The surface this binder covers on the bacterial ribonuclease VapC is mostly helical, with adjoining loops, and mixes nonpolar side chains with charged and polar ones. The binder is an 83-residue minibinder that meets it with two helices.

Target sequence: MKAVLVDSDILIEVFRARDRAILVRWGKLSQSDTMVLCSPVNVAELWGGVLSHEQSSLNDLFAAMTCIPIDAEVGRRAGAYLKQYSKSHNVKLGDALIAATASIHNVELWTRNRRHYPMKDVAFY

Starting binder: DEELKKKIKNLREIYKEFKEAFDERKGRFIKFLLKNGGNLSDEDFKLFEKDLKRLKNLEIFIKFLKRVIRIKKKKLLKKKKKQ

Folding the sequences together gives this model.
Amino acid sequence: MKAVLVDSDILIEVFRARDRAILVRWGKLSQSDTMVLCSPVNVAELWGGVLSHEQSSLNDLFAAMTCIPIDAEVGRRAGAYLKQYSKSHNVKLGDALIAATASIHNVELWTRNRRHYPMKDVAFY
Amino acid sequence: DEELKKKIKNLREIYKEFKEAFDERKGRFIKFLLKNGGNLSDEDFKLFEKDLKRLKNLEIFIKFLKRVIRIKKKKLLKKKKKQ
Repeated sequence: MKAVLVDSDILIEVFRARDRAILVRWGKLSQSDTMVLCSPVNVAELWGGVLSHEQSSLNDLFAAMTCIPIDAEVGRRAGAYLKQYSKSHNVKLGDALIAATASIHNVELWTRNRRHYPMKDVAFY
Repeated sequence: DEELKKKIKNLREIYKEFKEAFDERKGRFIKFLLKNGGNLSDEDFKLFEKDLKRLKNLEIFIKFLKRVIRIKKKKLLKKKKKQ
């Protein structure tokens, strides 16, 4: 079974419906057998920016996804990424946790900002 | 106004595409249920659950698109009244 981890920048674009190509690709993904995954980091980032009248729509967006919890193994991998890339590539904790999730679960990451993800063991969708 | 009209048109085209896909998939799902009504094997039940999840996800997406289109149409009408 195929799976894709979807980063916040993609989720924001879907939610705002601003990019036709991203919307079509999201729609095709929703019809497929591919699991659509997110991280608690993505959930936090989207909910932190949502307006009161938008909450129902955001709930619907996440209802179509499976959220992968962050455990100690993901945390350790993220820590290693921060040690290696934090200063050189300005990798933040959220980016490191998302990258570690993608790496450990062997899933492709869908993002518009590949420069945030210099990790060589992360594959992109 | 013309940029907003273009965005609404593009969203309607996307909505139509996925609404048609939803209706077709729903039709196939209903036919499957009618053929097998009440006699699902364990394997058929797994297929049933996958198809239902895909239908639900697709339904969520087309409802989301319809909502966004409605919001943008309301914004366009508000701009016309101001003129």

Every structure and binding outcome here is a computational prediction, not a measurement. Each candidate is made from the incumbent, the best design so far. Replacements are always in the binder, and the residues they touch belong to the target.

## Candidate 1

On the second helix, Lys53 has no steady target contact, and Asn57 only grazes target Ser30 and Ala64. What does Lys53→Arg + Asn57→Lys do?

Result: Predicted binding is much stronger, and this becomes the incumbent. Lys57 rests against target Ser30 and hydrogen-bonds to the backbone of Leu29, Ser32 and Thr34. Its long, positive side chain probably reaches carbonyl oxygens exposed where the target helix ends. Arg53 finds no lasting partner, so Lys57 is the likelier cause, though neither is tested alone.

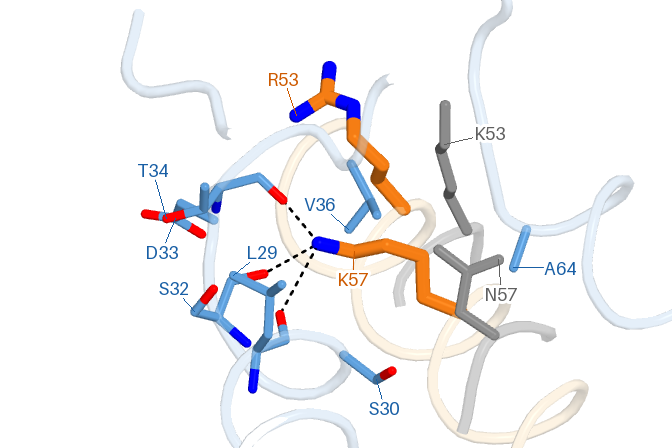
Asn57→Lys and Lys53→Arg with target Leu29, Ser32 and Thr34, showing old side chains in gray, new ones in orange and target residues in blue. In every panel, a dashed line is a polar contact in that particular model; the text counts only contacts that most of the models share.

## Candidate 2

Leu58 lies against target Gln31, and Phe64 against Val14 and Phe15. How does Leu58→Ile + Phe64→Pro fare?

Result: The pair is predicted to weaken binding greatly, and the binder cannot be placed reliably. Proline probably disrupts the second helix, although isoleucine may contribute.

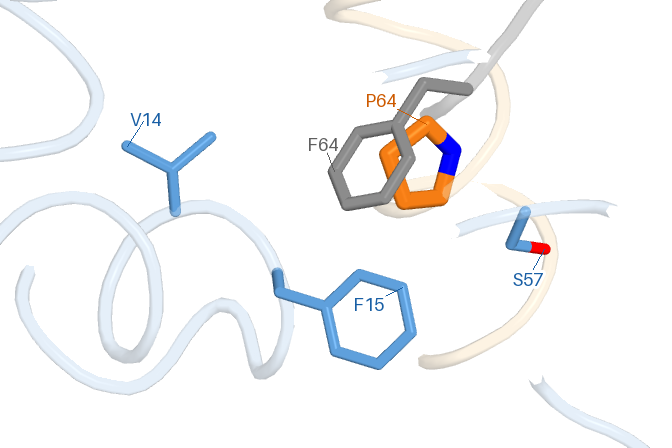
Phe64→Pro beside target Val14 and Phe15.

## Candidate 3

Lys57 holds its backbone hydrogen bonds, while binder Arg67 forms a salt bridge with target Asp60, bonds to the Ser56 backbone and touches Ser57. What follows from Lys57→Tyr + Arg67→Tyr?

Result: Predicted binding is far weaker, with no dependable arrangement of the complex. Both positions lose a positive charge, and rigid rings probably cannot reproduce the polar contacts.

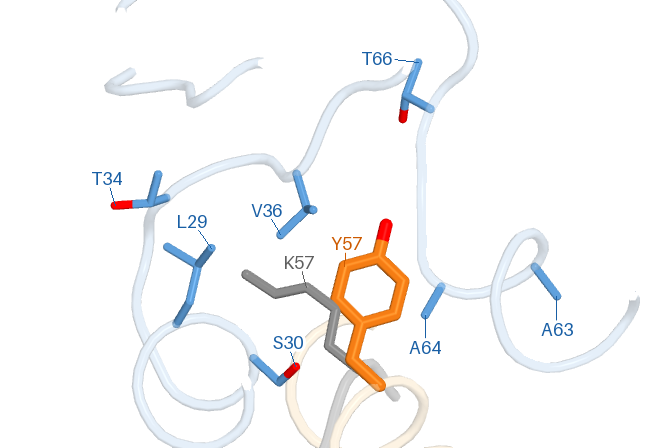
Lys57→Tyr near target Leu29, Ser30 and Thr34.

## Candidate 4

Arg54 touches target Gln31 and Ser32 and pairs with Asp33, while binder Leu65 just brushes Leu23. What is the effect of Arg54→Lys + Leu65→Asp?

Result: This is predicted to weaken binding sharply, leaving the binder's position uncertain. Lysine preserves the charge at 54, so suspicion falls on aspartate, which is costly to bury beside a leucine.

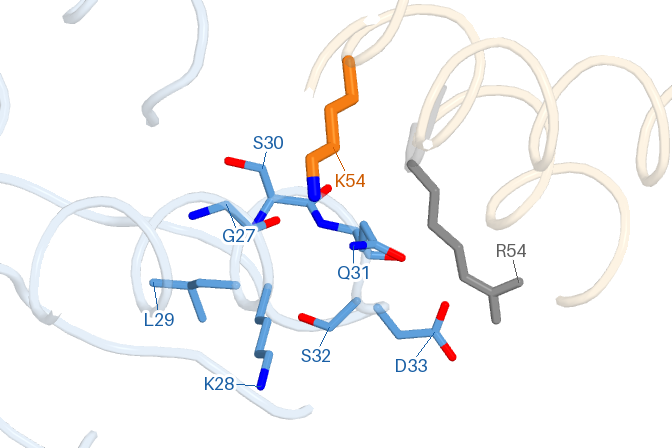
Arg54→Lys near target Gln31, Ser32 and Asp33, with the candidate superimposed on the incumbent's pose.

## Candidate 5

Ile14, on the first helix, nestles against target Arg20, Leu23 and Val24, and binder Lys57 bonds to the target backbone. Does Ile14→Asp + Lys57→Thr help or hurt?

Result: Predicted binding is much weaker. Asp14 gains a salt bridge to target Arg20, but binder Glu13 loses its own, and the nonpolar packing at 14 disappears. Thr57 keeps only the Ser30 contact, apparently too short for the backbone bonds. Either loss could matter.

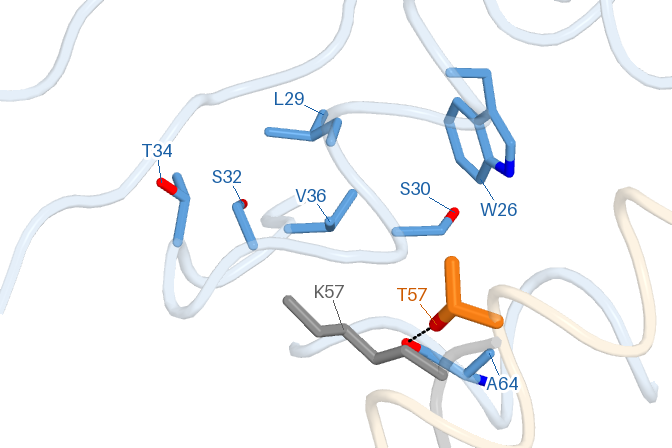
Lys57→Thr with target Leu29, Ser30, Ser32 and Thr34.

## Candidate 6

Asn10 hardly reaches target Arg20, whereas binder Phe18 spreads over Val24, Gly27, Lys28 and Gln31. What happens with Asn10→His + Phe18→Leu?

Result: Predicted binding becomes far weaker. His10 hydrogen-bonds to target Arg20, but Leu18 retains only Gly27 and Gln31. The reduced coverage of the target helix probably outweighs the new bond.

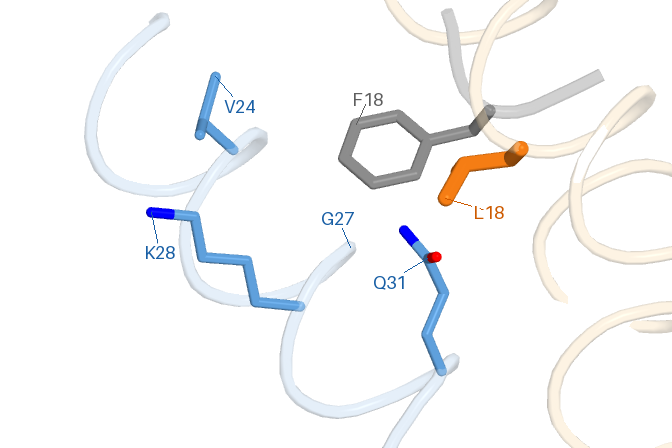
Phe18→Leu facing target Val24, Gly27, Lys28 and Gln31.

## Candidate 7

Phe61 sits on target Leu23, Trp26 and Gly27, with binder Leu65 at the edge of Leu23. How does the interface take Phe61→Trp + Leu65→Phe?

Result: Together they are predicted to weaken binding severely, and no trustworthy placement emerges. Target Gly27, having no side chain, leaves room for a ring, but two enlarged residues may overfill the area.

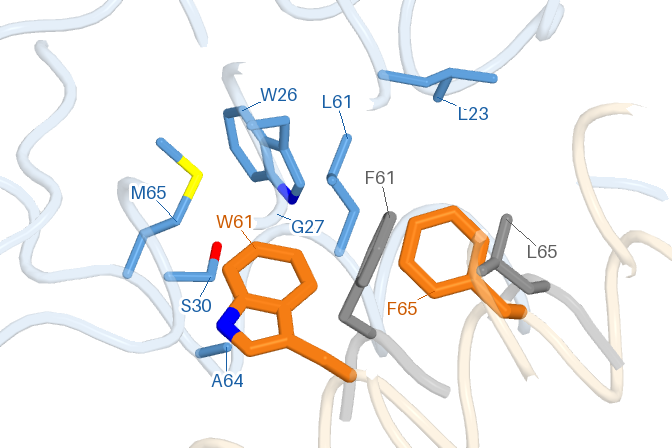
Phe61→Trp and Leu65→Phe around target Leu23, Trp26 and Gly27.

## Candidate 8

Lys50 touches target Asp33, and binder Arg67 engages Ser56, Ser57 and Asp60. What comes of Lys50→Met + Arg67→Met?

Result: Predicted binding is weaker. Met50 still touches Asp33 and Met67 touches Ser57, but the Asp60 salt bridge and Ser56 hydrogen bond are gone. Removing positive charges beside target aspartates is a plausible cause.

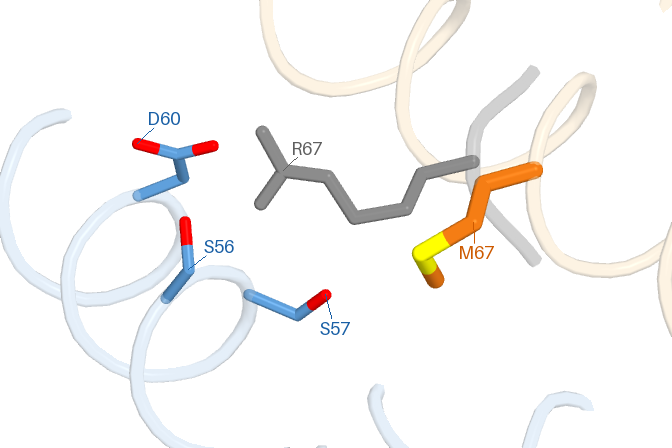
Arg67→Met near target Ser56, Ser57 and Asp60.

## Candidate 9

Leu58 still meets target Gln31, and binder Phe64 covers Val14 and Phe15. Where does Leu58→Ile + Phe64→Ala lead?

Result: Much weaker binding is predicted, without a reliable docked structure. Alanine may be too small to cover the nonpolar patch. Yet Ile58, branched close to the backbone, also appears in candidate 2 and could be responsible in both.

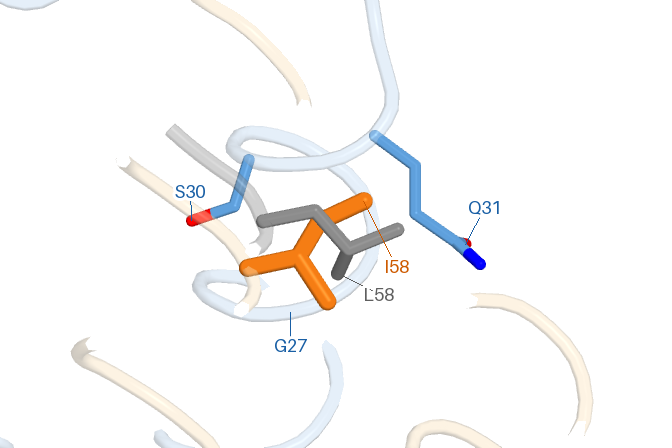
Leu58→Ile beside target Gly27, Ser30 and Gln31.

## Candidate 10

Lys57 bonds to the backbone of target Leu29, Ser32 and Thr34, and binder Arg67 pairs with Asp60. What do the amides of Lys57→Gln + Arg67→Asn bring?

Result: They are predicted to weaken binding greatly. Gln57 merely touches target Ser30, and Asn67 hydrogen-bonds to target Ser57 with no salt bridge. Polarity alone seems a poor substitute for charge and reach.

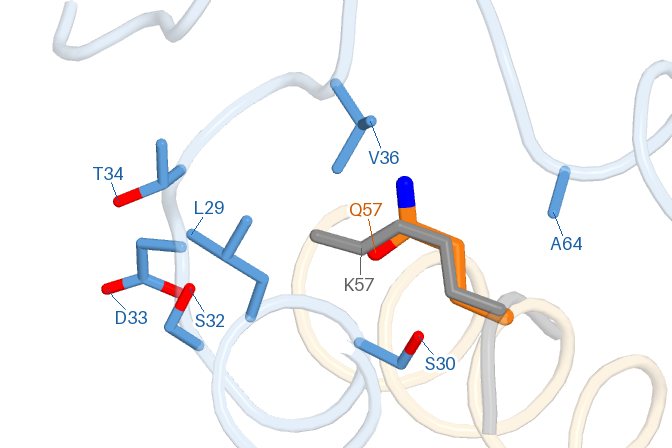
Lys57→Gln among target Leu29, Ser30, Ser32 and Thr34.

## Candidate 11

Asn10 skims target Arg20, and binder Phe64 contacts Val14 and Phe15. How does Asn10→Asp + Phe64→Met compare?

Result: The pair is predicted to strengthen binding and is carried forward in the new incumbent. Asp10 still only skims Arg20, Met64 rests on Val14, and binder Ile60 gains contact with target Asp60. These contacts do not clearly explain the gain. Attraction between Asp10 and Arg20, or an easier fit for flexible methionine, might contribute.

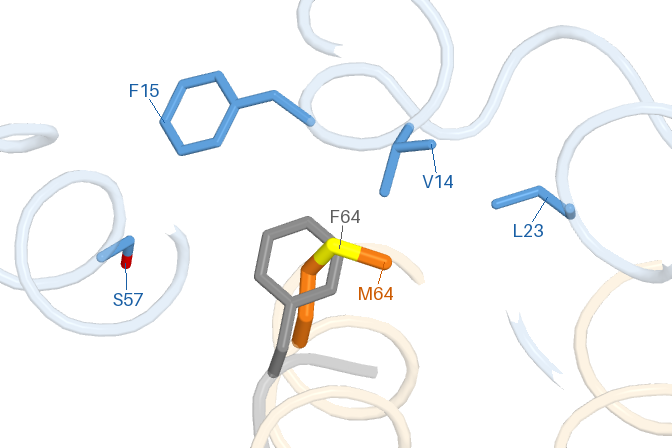
Phe64→Met with target Val14, Phe15 and Leu23.

## Candidate 12

Arg54 forms a salt bridge with target Asp33, and binder Leu58 now touches Ser30 and Gln31. What does Arg54→Lys + Leu58→Met do?

Result: Predicted binding is essentially unchanged, so the incumbent stays. Lys54 keeps the salt bridge and Met58 keeps the packing. This supports the inference that Asp65 is the main problem in candidate 4.

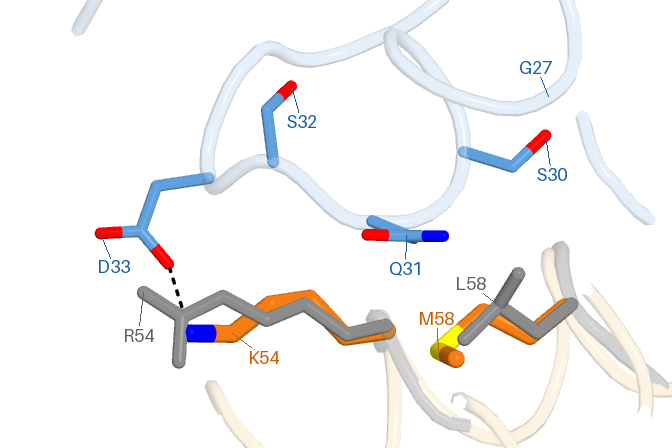
Arg54→Lys and Leu58→Met by target Ser30, Gln31 and Asp33.

## Candidate 13

Lys19 has no persistent target contact, while Phe61 lies on target Leu23, Trp26 and Gly27. What should we expect of Lys19→Thr + Phe61→Tyr?

Result: Predicted binding weakens. Tyr61 keeps those neighbors and adds a hydrogen bond to the Leu23 backbone, but binder Leu65 loses its packing against Leu23. Accommodating the hydroxyl may cost more than the bond returns.

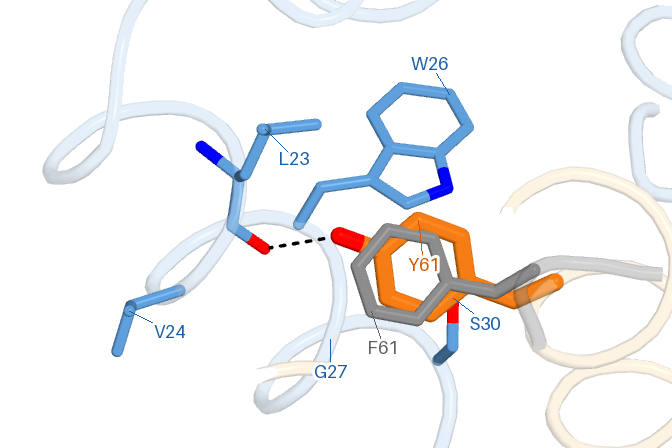
Phe61→Tyr against target Leu23, Trp26 and Gly27.

## Candidate 14

Lys35 also lacks a steady target partner. With Phe61 starting on the same patch, how does Lys35→Glu + Phe61→Tyr turn out?

Result: Again, predicted binding is weaker. Tyr61 makes the same hydrogen bond, and binder Leu65 again loses target Leu23. Seeing this with two different accompanying replacements points to tyrosine as the cause.

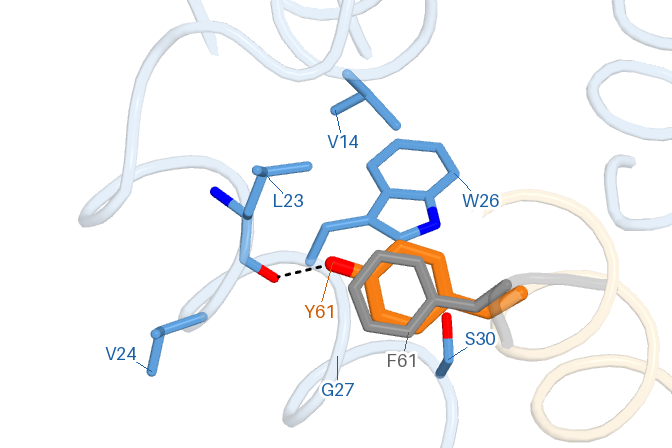
Phe61→Tyr with target Val14, Leu23 and Trp26.

## Candidate 15

Phe18 covers the target helix from Val24 to Gln31, and binder Lys50 now lightly touches Asp33. What follows from Phe18→Val + Lys50→Glu?

Result: The combination is predicted to weaken binding. Val18 has no stable target contact, and Glu50 brings a negative charge close to Asp33. Lost packing and repulsion probably both play a part.

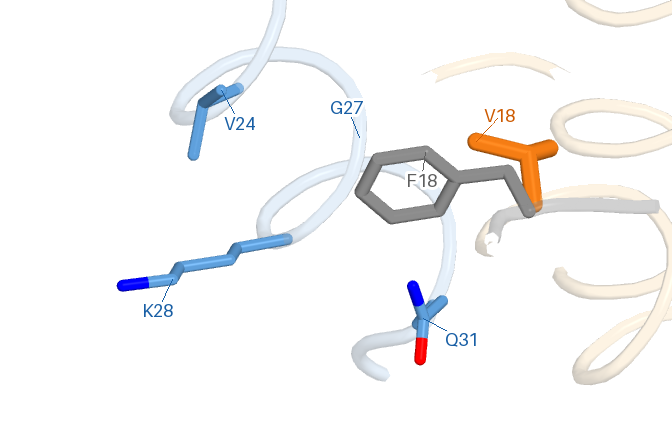
Phe18→Val opposite target Val24, Gly27, Lys28 and Gln31.

## Candidate 16

Ala21 scarcely meets target Gln31, and binder Val68 leans on Ala17. What is the net effect of Ala21→Met + Val68→Ala?

Result: Predicted binding stays about level, and the incumbent is kept. Binder Met21 and Arg25 gain contacts with target Gln31, while Ala68 nearly loses Ala17 and binder Phe18 loses Lys28. The gains and losses may cancel.

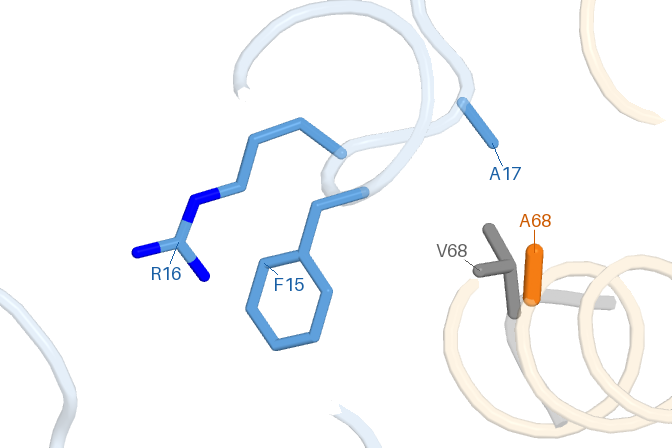
Val68→Ala near target Phe15, Arg16 and Ala17.

## Candidate 17

Ile14 contacts target Arg20, Leu23 and Val24, and binder Leu65 also rests on Leu23. How does Ile14→Trp + Leu65→Met fare?

Result: Predicted binding is far weaker, and the binder's placement is unresolved. Tryptophan may be too bulky for the space isoleucine fills, though an effect of Met65 cannot be excluded.

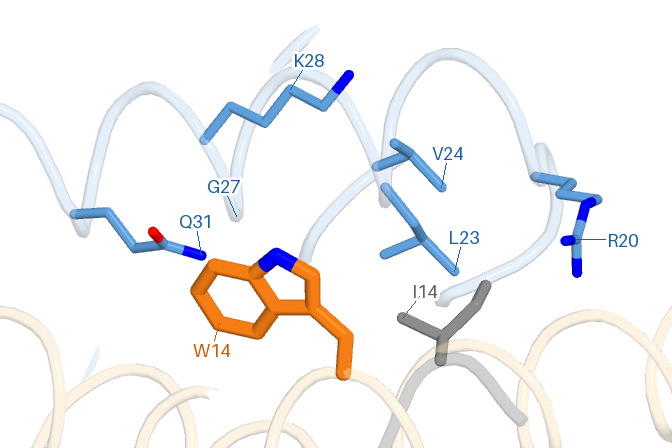
Ile14→Trp near target Arg20, Leu23 and Val24, with the candidate overlaid on the incumbent's pose.

## Candidate 18

Lys7 hydrogen-bonds to the backbone of target Ala17 and Arg18, and binder Leu11 grazes Ala17 and Leu23. What happens with Lys7→Gln + Leu11→Asp?

Result: Weaker binding is predicted. Gln7 lets go of the target loop, although binder Lys72 picks up a bond to the Ala17 backbone. Asp11 grazes the same nonpolar residues as before, where its charge may be an added cost.

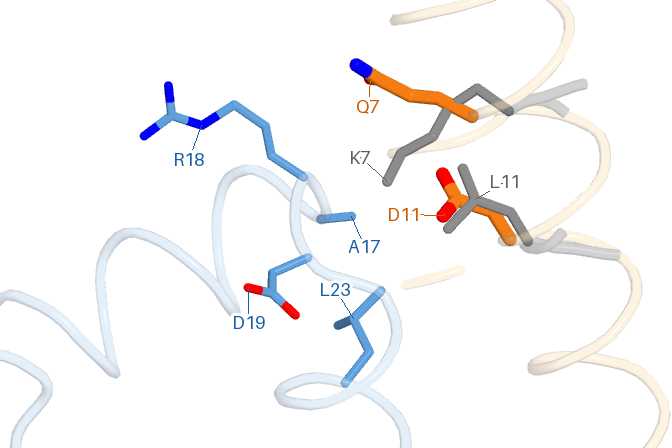
Lys7→Gln and Leu11→Asp beside target Ala17, Arg18 and Leu23.

## Candidate 19

Lys7 holds that same loop, and binder Lys56 lies against target Ala63 and bonds to its backbone. Does Lys7→Val + Lys56→Trp help or hurt?

Result: It is predicted to weaken binding. Val7 loses the loop, and Trp56 keeps the hydrogen bond but not the packing. Together with candidate 18, this suggests that Lys7 is useful, though it is never replaced alone.

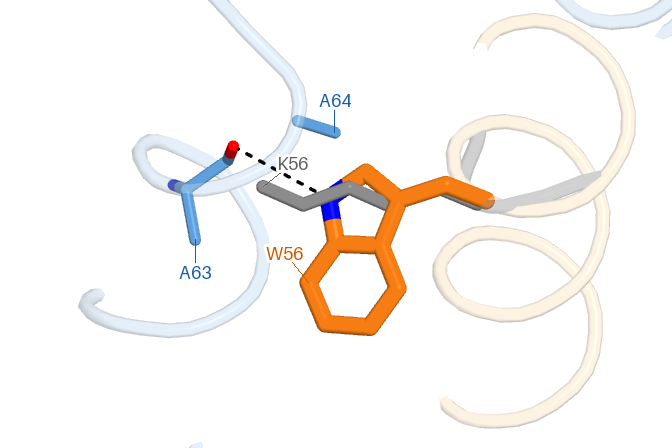
Lys56→Trp next to target Ala63 and Ala64.

## What the predictions favor

The best design is candidate 11, which carries Asn10→Asp + Lys53→Arg + Asn57→Lys + Phe64→Met relative to the start. Its predicted binding is much stronger than the starting binder's, and its interface is modelled with confidence.

Final binder: DEELKKKIKDLREIYKEFKEAFDERKGRFIKFLLKNGGNLSDEDFKLFEKDLRRLKKLEIFIKMLKRVIRIKKKKLLKKKKKQ

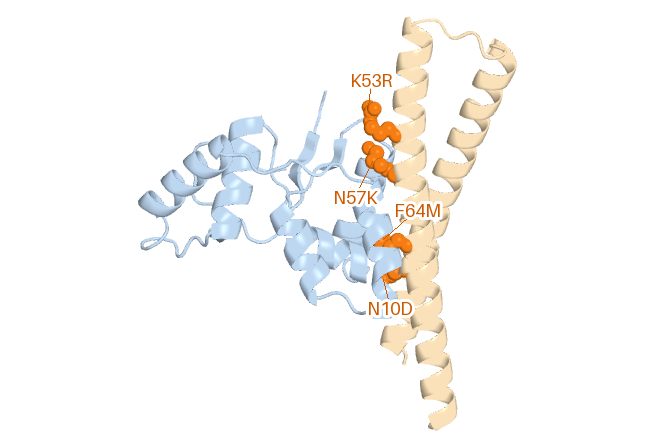
The final complex, with the target pale blue, the binder pale orange and the side chains that differ from the start as orange spheres.

Because replacements come in pairs, the preferences at single positions are inferences. The predictions favor a closely fitted nonpolar center on the target helix around Leu23, Val24 and Gly27, supplied by binder Ile14, Phe18, Phe61 and Leu65. At binder position 64, methionine or phenylalanine covers target Val14, and at 58 leucine or methionine suits Ser30 and Gln31.

Around that center, they favor long, positive side chains. Foremost is binder Lys57, reaching the backbone of target Leu29, Ser32 and Thr34. It is joined by binder Lys7 at the target's Ala17 and Arg18 loop, arginine or lysine at 54 opposite target Asp33, and binder Arg67, which in the final design hydrogen-bonds to target Ser57 without its earlier salt bridge.

In the binder, the predictions argue against shrinking Phe18, enlarging Ile14 or Phe61, placing proline or alanine at 64, and putting acidic residues in the nonpolar center or beside target Asp33. They also disfavor gaining a hydrogen bond or salt bridge at the expense of central packing.